Interviewer: The target is phage regulatory protein CII (CP76) from Burkholderiales: MELLVAYQEMIKVHGWNGTAATLGMSKSALEQRVYEVKGSGMRVDTALLIQNYSGTKHFAQAVAHASGGVFYALPEPGDLSDVELHDKFHELYDELGELSREYTEAKKDGKIDATERAKLQILENRMHATIRELMTLMFLINCPLPNPAVSAREDA

The starting minibinder is: GSSDDDVDEILKELFDRFYDFMDFFNKNGGSFNFDSDNGDFQEMMMDFLADLLSDLDQLIALRAKQ

Structure prediction before any mutation:
Amino acid sequence: MELLVAYQEMIKVHGWNGTAATLGMSKSALEQRVYEVKGSGMRVDTALLIQNYSGTKHFAQAVAHASGGVFYALPEPGDLSDVELHDKFHELYDELGELSREYTEAKKDGKIDATERAKLQILENRMHATIRELMTLMFLINCPLPNPAVSAREDA
Amino acid sequence: GSSDDDVDEILKELFDRFYDFMDFFNKNGGSFNFDSDNGDFQEMMMDFLADLLSDLDQLIALRAKQ
């Protein structure tokens, strides 16, 4: 999603007048910042306020995309439990076991062919995703998400 | 050849890290405890996951060259 489209989709949720009022500015002032007219530009703190008001993550997604990356939203803290982390860790253990079995089978002939490499790659990528999900869950237990609208305003 | 040897070494490292962590996990009661009173367990878990992720990044990079 491109940055301009992200602004438009976020503002569309509550409308231009509602969004501008929340920011303490006129609709015209908001339009100037979104469309970068008359030397105006969108401040990062303002973009985060628009995002927070919209209830979406479109600004973060657009910034990640422009940087050649992807945005991954953290789970809500209320979803974290010992059972959920245990289940996710058990999933990782099962995936490692599957990788071990596939690798051992593929090595029987002394060479790993292209089909066997593709299977190993799928398993390795699956483990990579499971590890990232586990790390994300662990991070939320220790570092709950701040309110980005308040944090951005206080930095000014 | 040498590419297969590198993959073998990284996979052995993955398995060794996992088995070492399972030994630590079992010695700590075999349960996840993520409250504020068990910060050492949380740090060890994060270090373990980061190390696994680093090994997987190397495997993925090696396979992309094949």

Designer: Every structure and binding effect here is a computational prediction, not a measurement.

Interviewer: The first edit to the binder is Arg63Ala. What does it do?

Designer: Arg63, in helix 2, lies against target Leu120 and Gln121 and forms a salt bridge with Glu124. With alanine, computed binding goes down, so the starting design remains our reference, the best so far. No reliable pose emerges, but losing both the charge pair and the long side chain is a plausible cause.

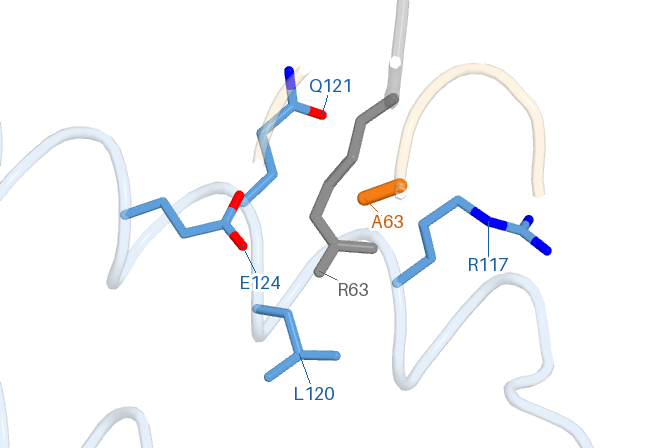
Arg63Ala, with the old side chain in gray, the new one in orange, and target Arg117, Leu120, Gln121 and Glu124 in blue. In every panel, a dashed line is a polar contact in that particular model; the description keeps to bonds found in a majority of the models.

Interviewer: What about Gly1Tyr/Asp8Met/Met22Ile/Gln42Leu?

Designer: Gly1 has no steady partner. Asp8 hydrogen-bonds to target Tyr103 and pairs with Lys107, while Met22 and Gln42 touch target Phe89 and Met138, respectively. This variant ranks worse and cannot be placed confidently. Methionine cannot keep Asp8's salt bridge, though any of the edits could be responsible.

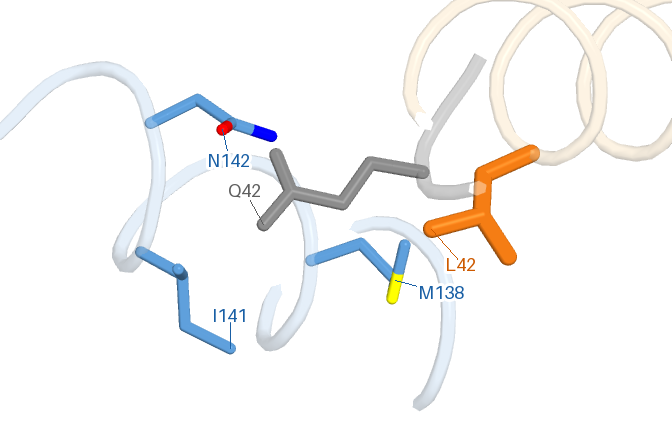
Gln42Leu beside target Met138, Ile141 and Asn142.

Interviewer: And Phe21Tyr/Phe48Leu/Leu52Tyr?

Designer: Phe21 in helix 1 rests on target Phe89, which Phe48 in helix 2 only grazes, and Leu52 meets target Ile131. Computed binding drops sharply, leaving no dependable pose. Burying new hydroxyls against a hydrophobic surface may be costly, as may shrinking Phe48.

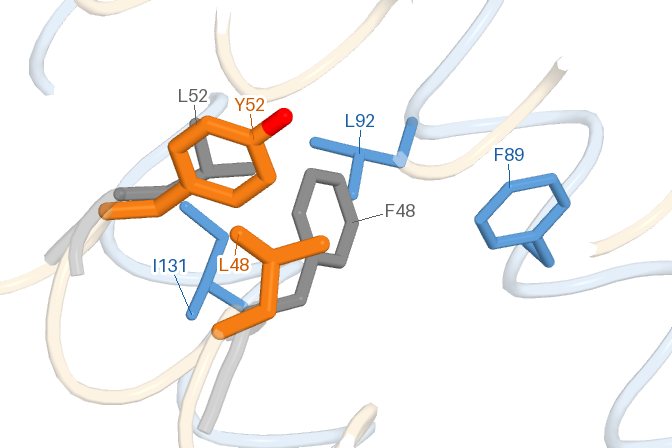
Leu52Tyr and Phe48Leu with target Phe89, Leu92 and Ile131.

Interviewer: How does Asn33Pro/Ala64Met fare?

Designer: Neither Asn33 in the loop nor Ala64 in helix 2 steadily touches the target. The variant ranks better and becomes the reference. The new residues make no steady contact either, but binder Val7 and Leu59 now reach target Tyr103, and Phe25 reaches target His86. Some contacts go, including Asp8's hydrogen bond. Proline might stiffen the loop, though the contacts do not settle the cause.

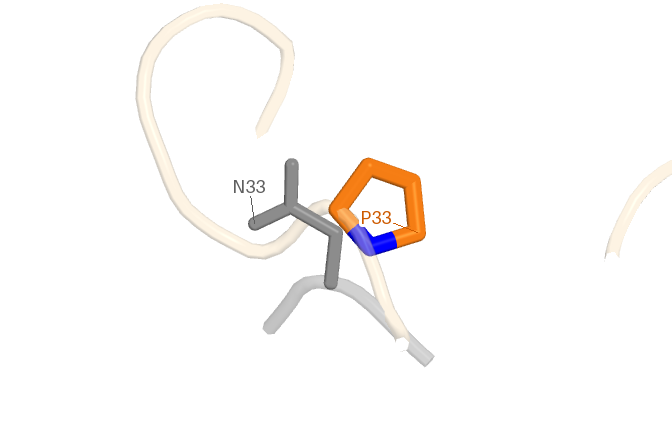
Asn33Pro, with no target residue near enough to draw.

Interviewer: What happens with Phe18Tyr?

Designer: Phe18, in helix 1, nestles among target Phe89, Leu92, Tyr93 and Leu96. By the model, the variant is far less likely to bind. Its pose is uncertain, but the only addition is a hydroxyl, which suggests that this patch, as packed here, has no good place for one.

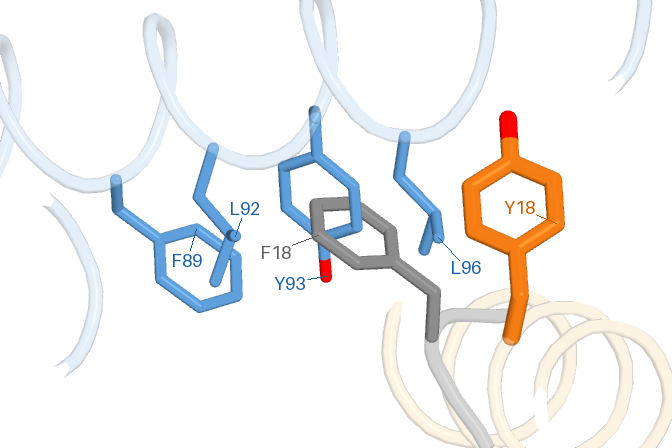
Phe18Tyr among target Phe89, Leu92, Tyr93 and Leu96.

Interviewer: And Tyr19Gln/Phe25Val/Leu56Arg/Ile60Val?

Designer: In helix 1, Tyr19 brushes target Tyr93 and Phe25 touches target His86. In helix 2, Leu56 lies against target Glu124, Met127 and His128, and Ile60 also meets Glu124. The variant ranks far worse, with no trustworthy pose. Arginine may bury a charge while the other edits remove hydrophobic bulk, but these effects cannot be separated.

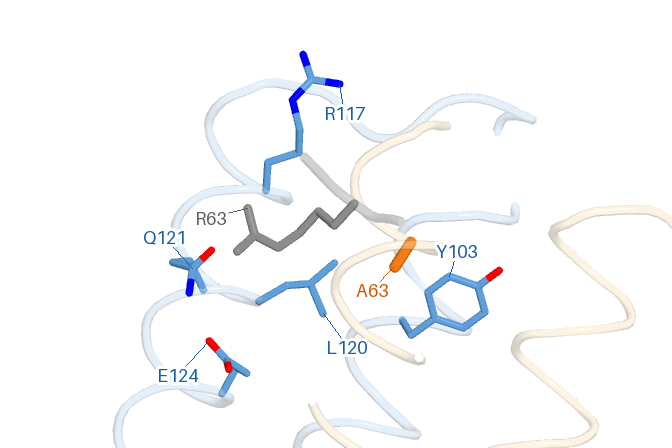
Arg63Ala with target Tyr103, Arg117, Leu120, Gln121 and Glu124.

Interviewer: I have taken that variant out of turn. Met22Phe/Phe32Glu/Arg63Ala comes just before it, on the same reference. How does it compare?

Designer: Met22 touches target Phe89, the loop's Phe32 covers target Leu85, His86 and Phe89, and Arg63 pairs with target Glu124. Computed binding goes down. Phe22 spreads across target Phe89, His90 and Tyr93, but Glu32 merely skims target Asp82, and Ala63 contacts target Tyr103 with no salt bridge. The lost loop packing and charge pair probably outweigh the gains. The Leu56Arg and Ile60Val variant therefore also starts from an unchanged reference.

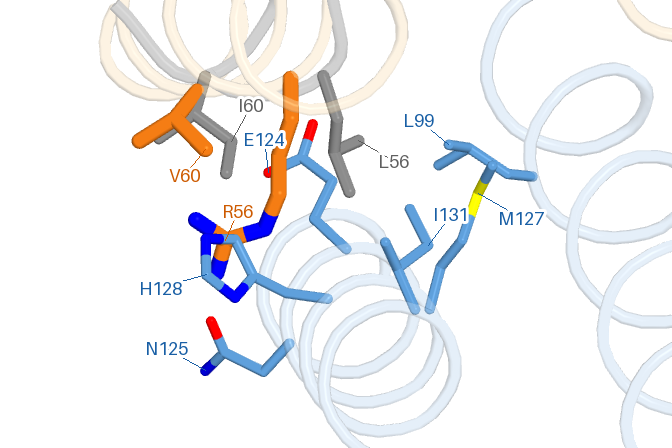
Leu56Arg and Ile60Val near target Glu124, Met127 and His128.

Interviewer: What does Phe34Asn do?

Designer: Phe34, in the loop, contacts target Asp82, Leu85, Met138 and Ile141. Computed binding goes up, and this becomes the reference. Asn34 only grazes Ile141, so the contacts do not explain the gain. Asparagine may suit the loop's shape better.

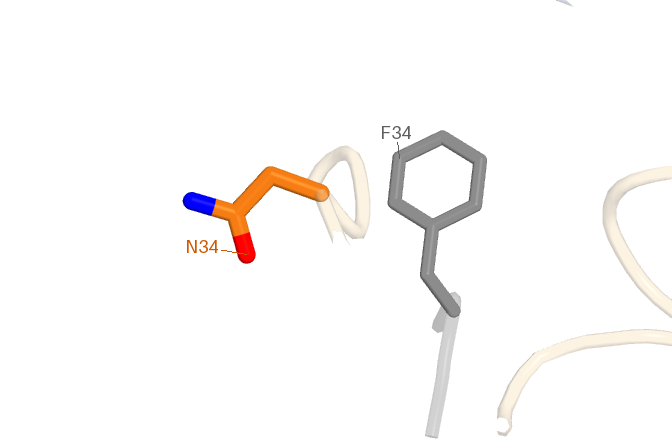
Phe34Asn, with no target residue close enough to show.

Interviewer: How about Asp8Leu/Phe18Asp/Asp35Glu/Ala50Ile?

Designer: Asp8 pairs with target Lys107, and Phe18 occupies its hydrophobic patch. Asp35 and Ala50 lightly touch target Ile141 and Met135, respectively. The model finds this variant much less likely to bind and gives no reliable pose. A carboxylate among hydrophobic side chains is one suspect, and the lost salt bridge is another.

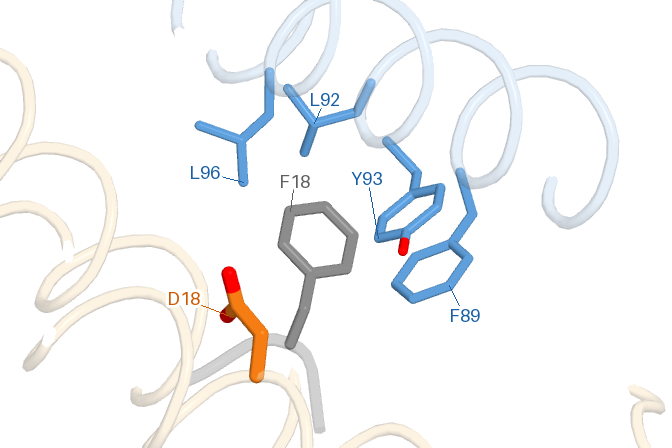
Phe18Asp with target Phe89, Leu92, Tyr93 and Leu96.

Interviewer: And Phe18Tyr on the reference that carries Asn34?

Designer: Phe18 still sits against target Phe89, Leu92, Tyr93 and Leu96. The variant ranks far worse, again without a settled pose. The loop edit apparently does nothing to accommodate the hydroxyl.

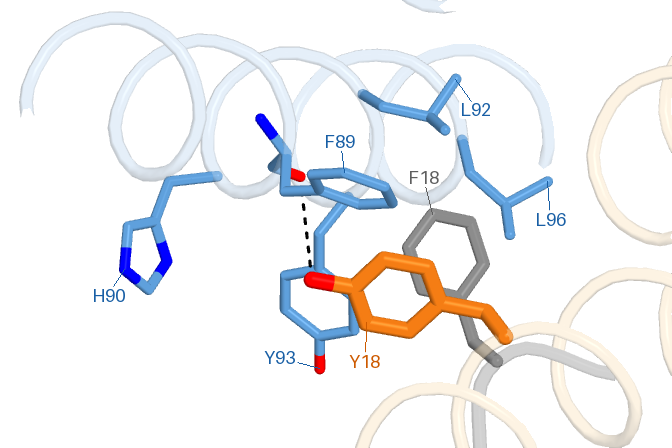
Phe18Tyr beside target Phe89, His90, Leu92, Tyr93 and Leu96.

Interviewer: What comes of Asp57Thr?

Designer: Asp57, in helix 2, hydrogen-bonds to target His128. Computed binding falls steeply. Threonine keeps that bond, while binder Phe15 loses target Tyr93 and Phe48 loses target Phe89. The negative charge may matter, or the beta-branched threonine may unsettle the helix.

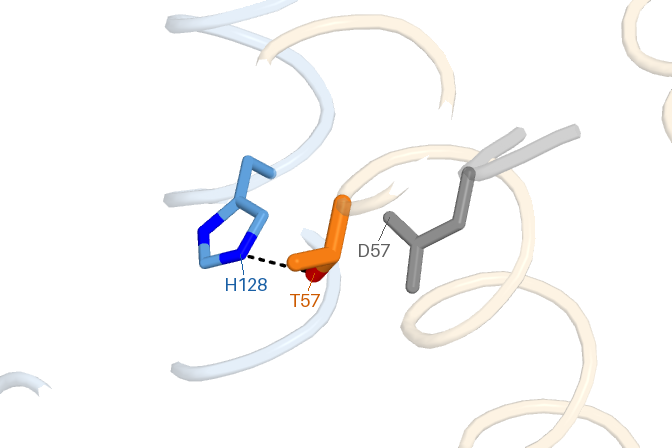
Asp57Thr next to target His128.

Interviewer: And Leu11Tyr/Ala50Leu/Leu53Phe/Leu56Val?

Designer: Leu11 touches target Ser100 and Tyr103, and Ala50 skims target Met135. Leu53 meets target His128, Ile131 and Arg132, and Leu56 meets target Met127 and His128. This variant ranks much worse. Yet Tyr11 hydrogen-bonds to target Glu124, and both Leu50 and Phe53 lean on target Met135. Val56 no longer reaches Met127. The new shapes may disturb how the helices sit, but the contacts give no clear explanation.

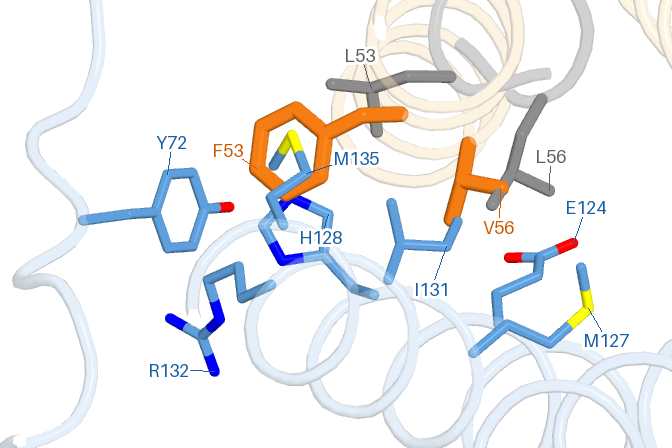
Leu53Phe and Leu56Val with target Tyr72, Glu124, Met127, His128, Ile131 and Met135.

Interviewer: How does Asp8Glu/Gln42Phe/Leu52Phe/Leu59Phe compare?

Designer: Asp8 pairs with target Lys107, and Gln42 touches target Met138 and hydrogen-bonds to Asn142. Leu52 scarcely reaches target Leu92 and Ile131, and Leu59 rests on target Tyr103. By the model, the variant is more likely to bind, so it becomes the reference.

Glu8 keeps the salt bridge. Phe42 covers target Met138, Phe139 and Asn142, Phe52 spans target Leu92, Leu96, Met127 and Ile131, and Phe59 adds target Leu99. The rings probably fill the hydrophobic surface more fully, though no single edit can take the credit.

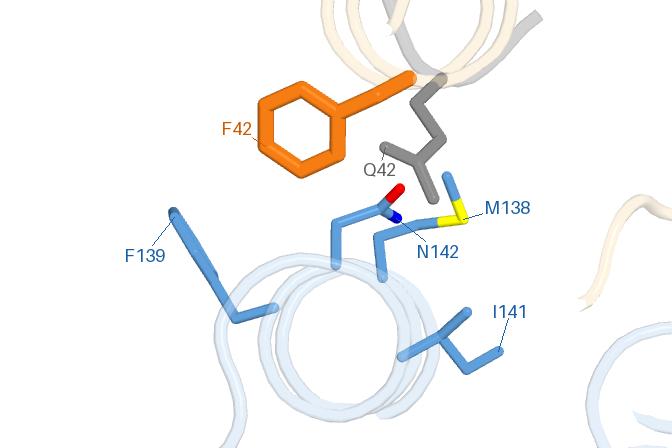
Gln42Phe with target Met138, Phe139, Ile141 and Asn142.

Interviewer: What about Phe42Trp/Ile60Lys?

Designer: Phe42 has the contacts just described, and Ile60 lies against target Glu124. Computed binding goes down. Trp42 hydrogen-bonds to target Asn142 and trades Phe139 for Ile141, while Lys60 touches Glu124 without forming a salt bridge. Binder Phe41 loses target Met138, so the larger ring may crowd its neighbour, although lysine could also contribute.

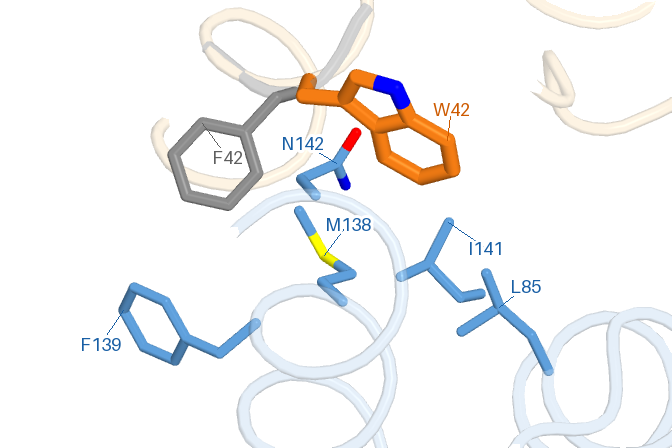
Phe42Trp near target Leu85, Met138, Phe139, Ile141 and Asn142.

Interviewer: And Ser3Leu/Phe18Tyr/Ser31Gln?

Designer: Neither serine has a steady target contact, and Phe18 now touches target Phe89, Leu92 and Tyr93. The variant ranks better and is the new reference. Tyr18 lies against Phe89 and Tyr93 and hydrogen-bonds to the backbone of Phe89, while Leu3 and Gln31 find no steady partner. The repacked interface, including Phe52, may now position the hydroxyl to make that bond, but the serine edits could also help.

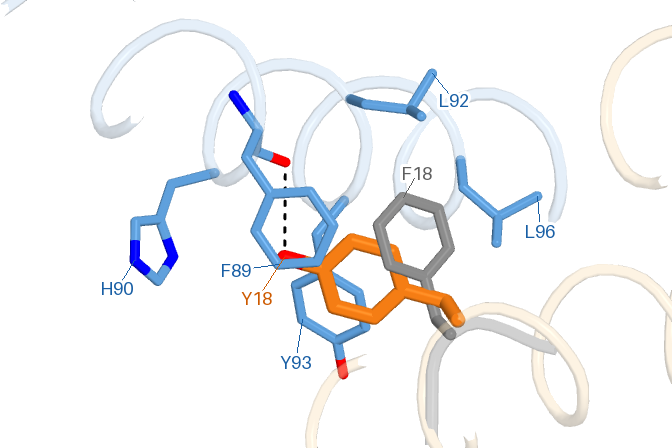
Phe18Tyr with target Phe89, His90, Leu92, Tyr93 and Leu96.

Interviewer: What happens with Gln31Gly/Leu53Ala/Lys65Arg?

Designer: Of these, only Leu53 steadily touches the target, at Ile131. Computed binding goes down a long way. Ala53 still contacts Ile131, but binder Phe48 loses target Leu92. Thinner hydrophobic packing and a loop loosened by glycine are both possible causes.

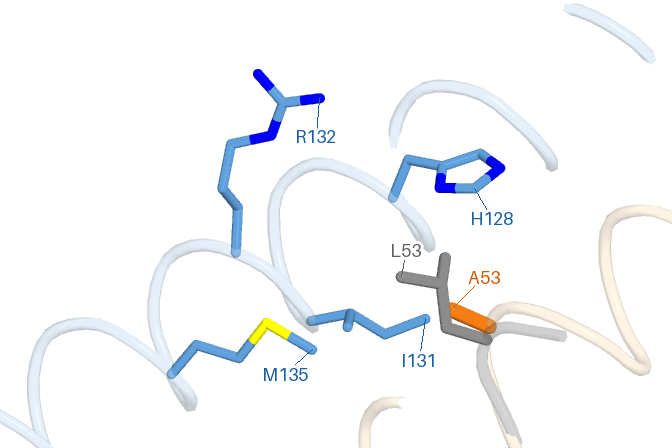
Leu53Ala beside target His128, Ile131, Arg132 and Met135.

Interviewer: Which design is best overall?

Designer: The current reference, carrying Ser3Leu/Asp8Glu/Phe18Tyr/Ser31Gln/Asn33Pro/Phe34Asn/Gln42Phe/Leu52Phe/Leu59Phe/Ala64Met. It ranks far better than the start, and its interface is predicted with confidence. Its sequence is: GSLDDDVEEILKELFDRYYDFMDFFNKNGGQFPNDSDNGDFFEMMMDFLADFLSDLDQFIALRMKQ

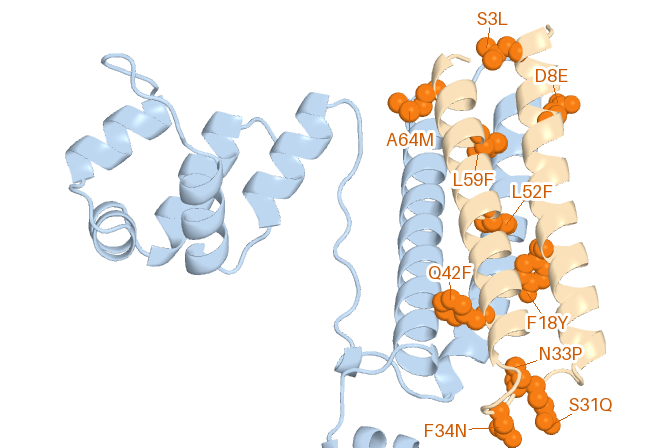
The whole final complex, with the target in pale blue, the binder in pale orange, and side chains that differ from the start as orange spheres.

Interviewer: What does this target want from a binder?

Designer: The predictions favor a broad hydrophobic face rich in aromatic rings. On helix 1, Phe15, Tyr18, Phe21 and Met22 together cover target Phe89, Tyr93 and Leu96, and the loop's Phe32 covers target Leu85 and His86. On helix 2, Phe42, Met45 and Met46 gather around target Met138. Phe52, Leu53 and Leu56 cover target Met127 and Ile131, and Phe59 meets target Leu99 and Tyr103.

At the edges, they favor charged partners: Arg63 for target Glu124, Asp57 for target His128, and an acidic residue near target Lys107, which is Asp4 in the final design.

They disfavor variants that put charges into the hydrophobic face or shrink Leu53, Leu56 or Arg63, though most of that evidence comes from combined edits. Tyrosine at binder position 18 depends on its surroundings, and is favored only in the variant where its hydroxyl has a modelled partner.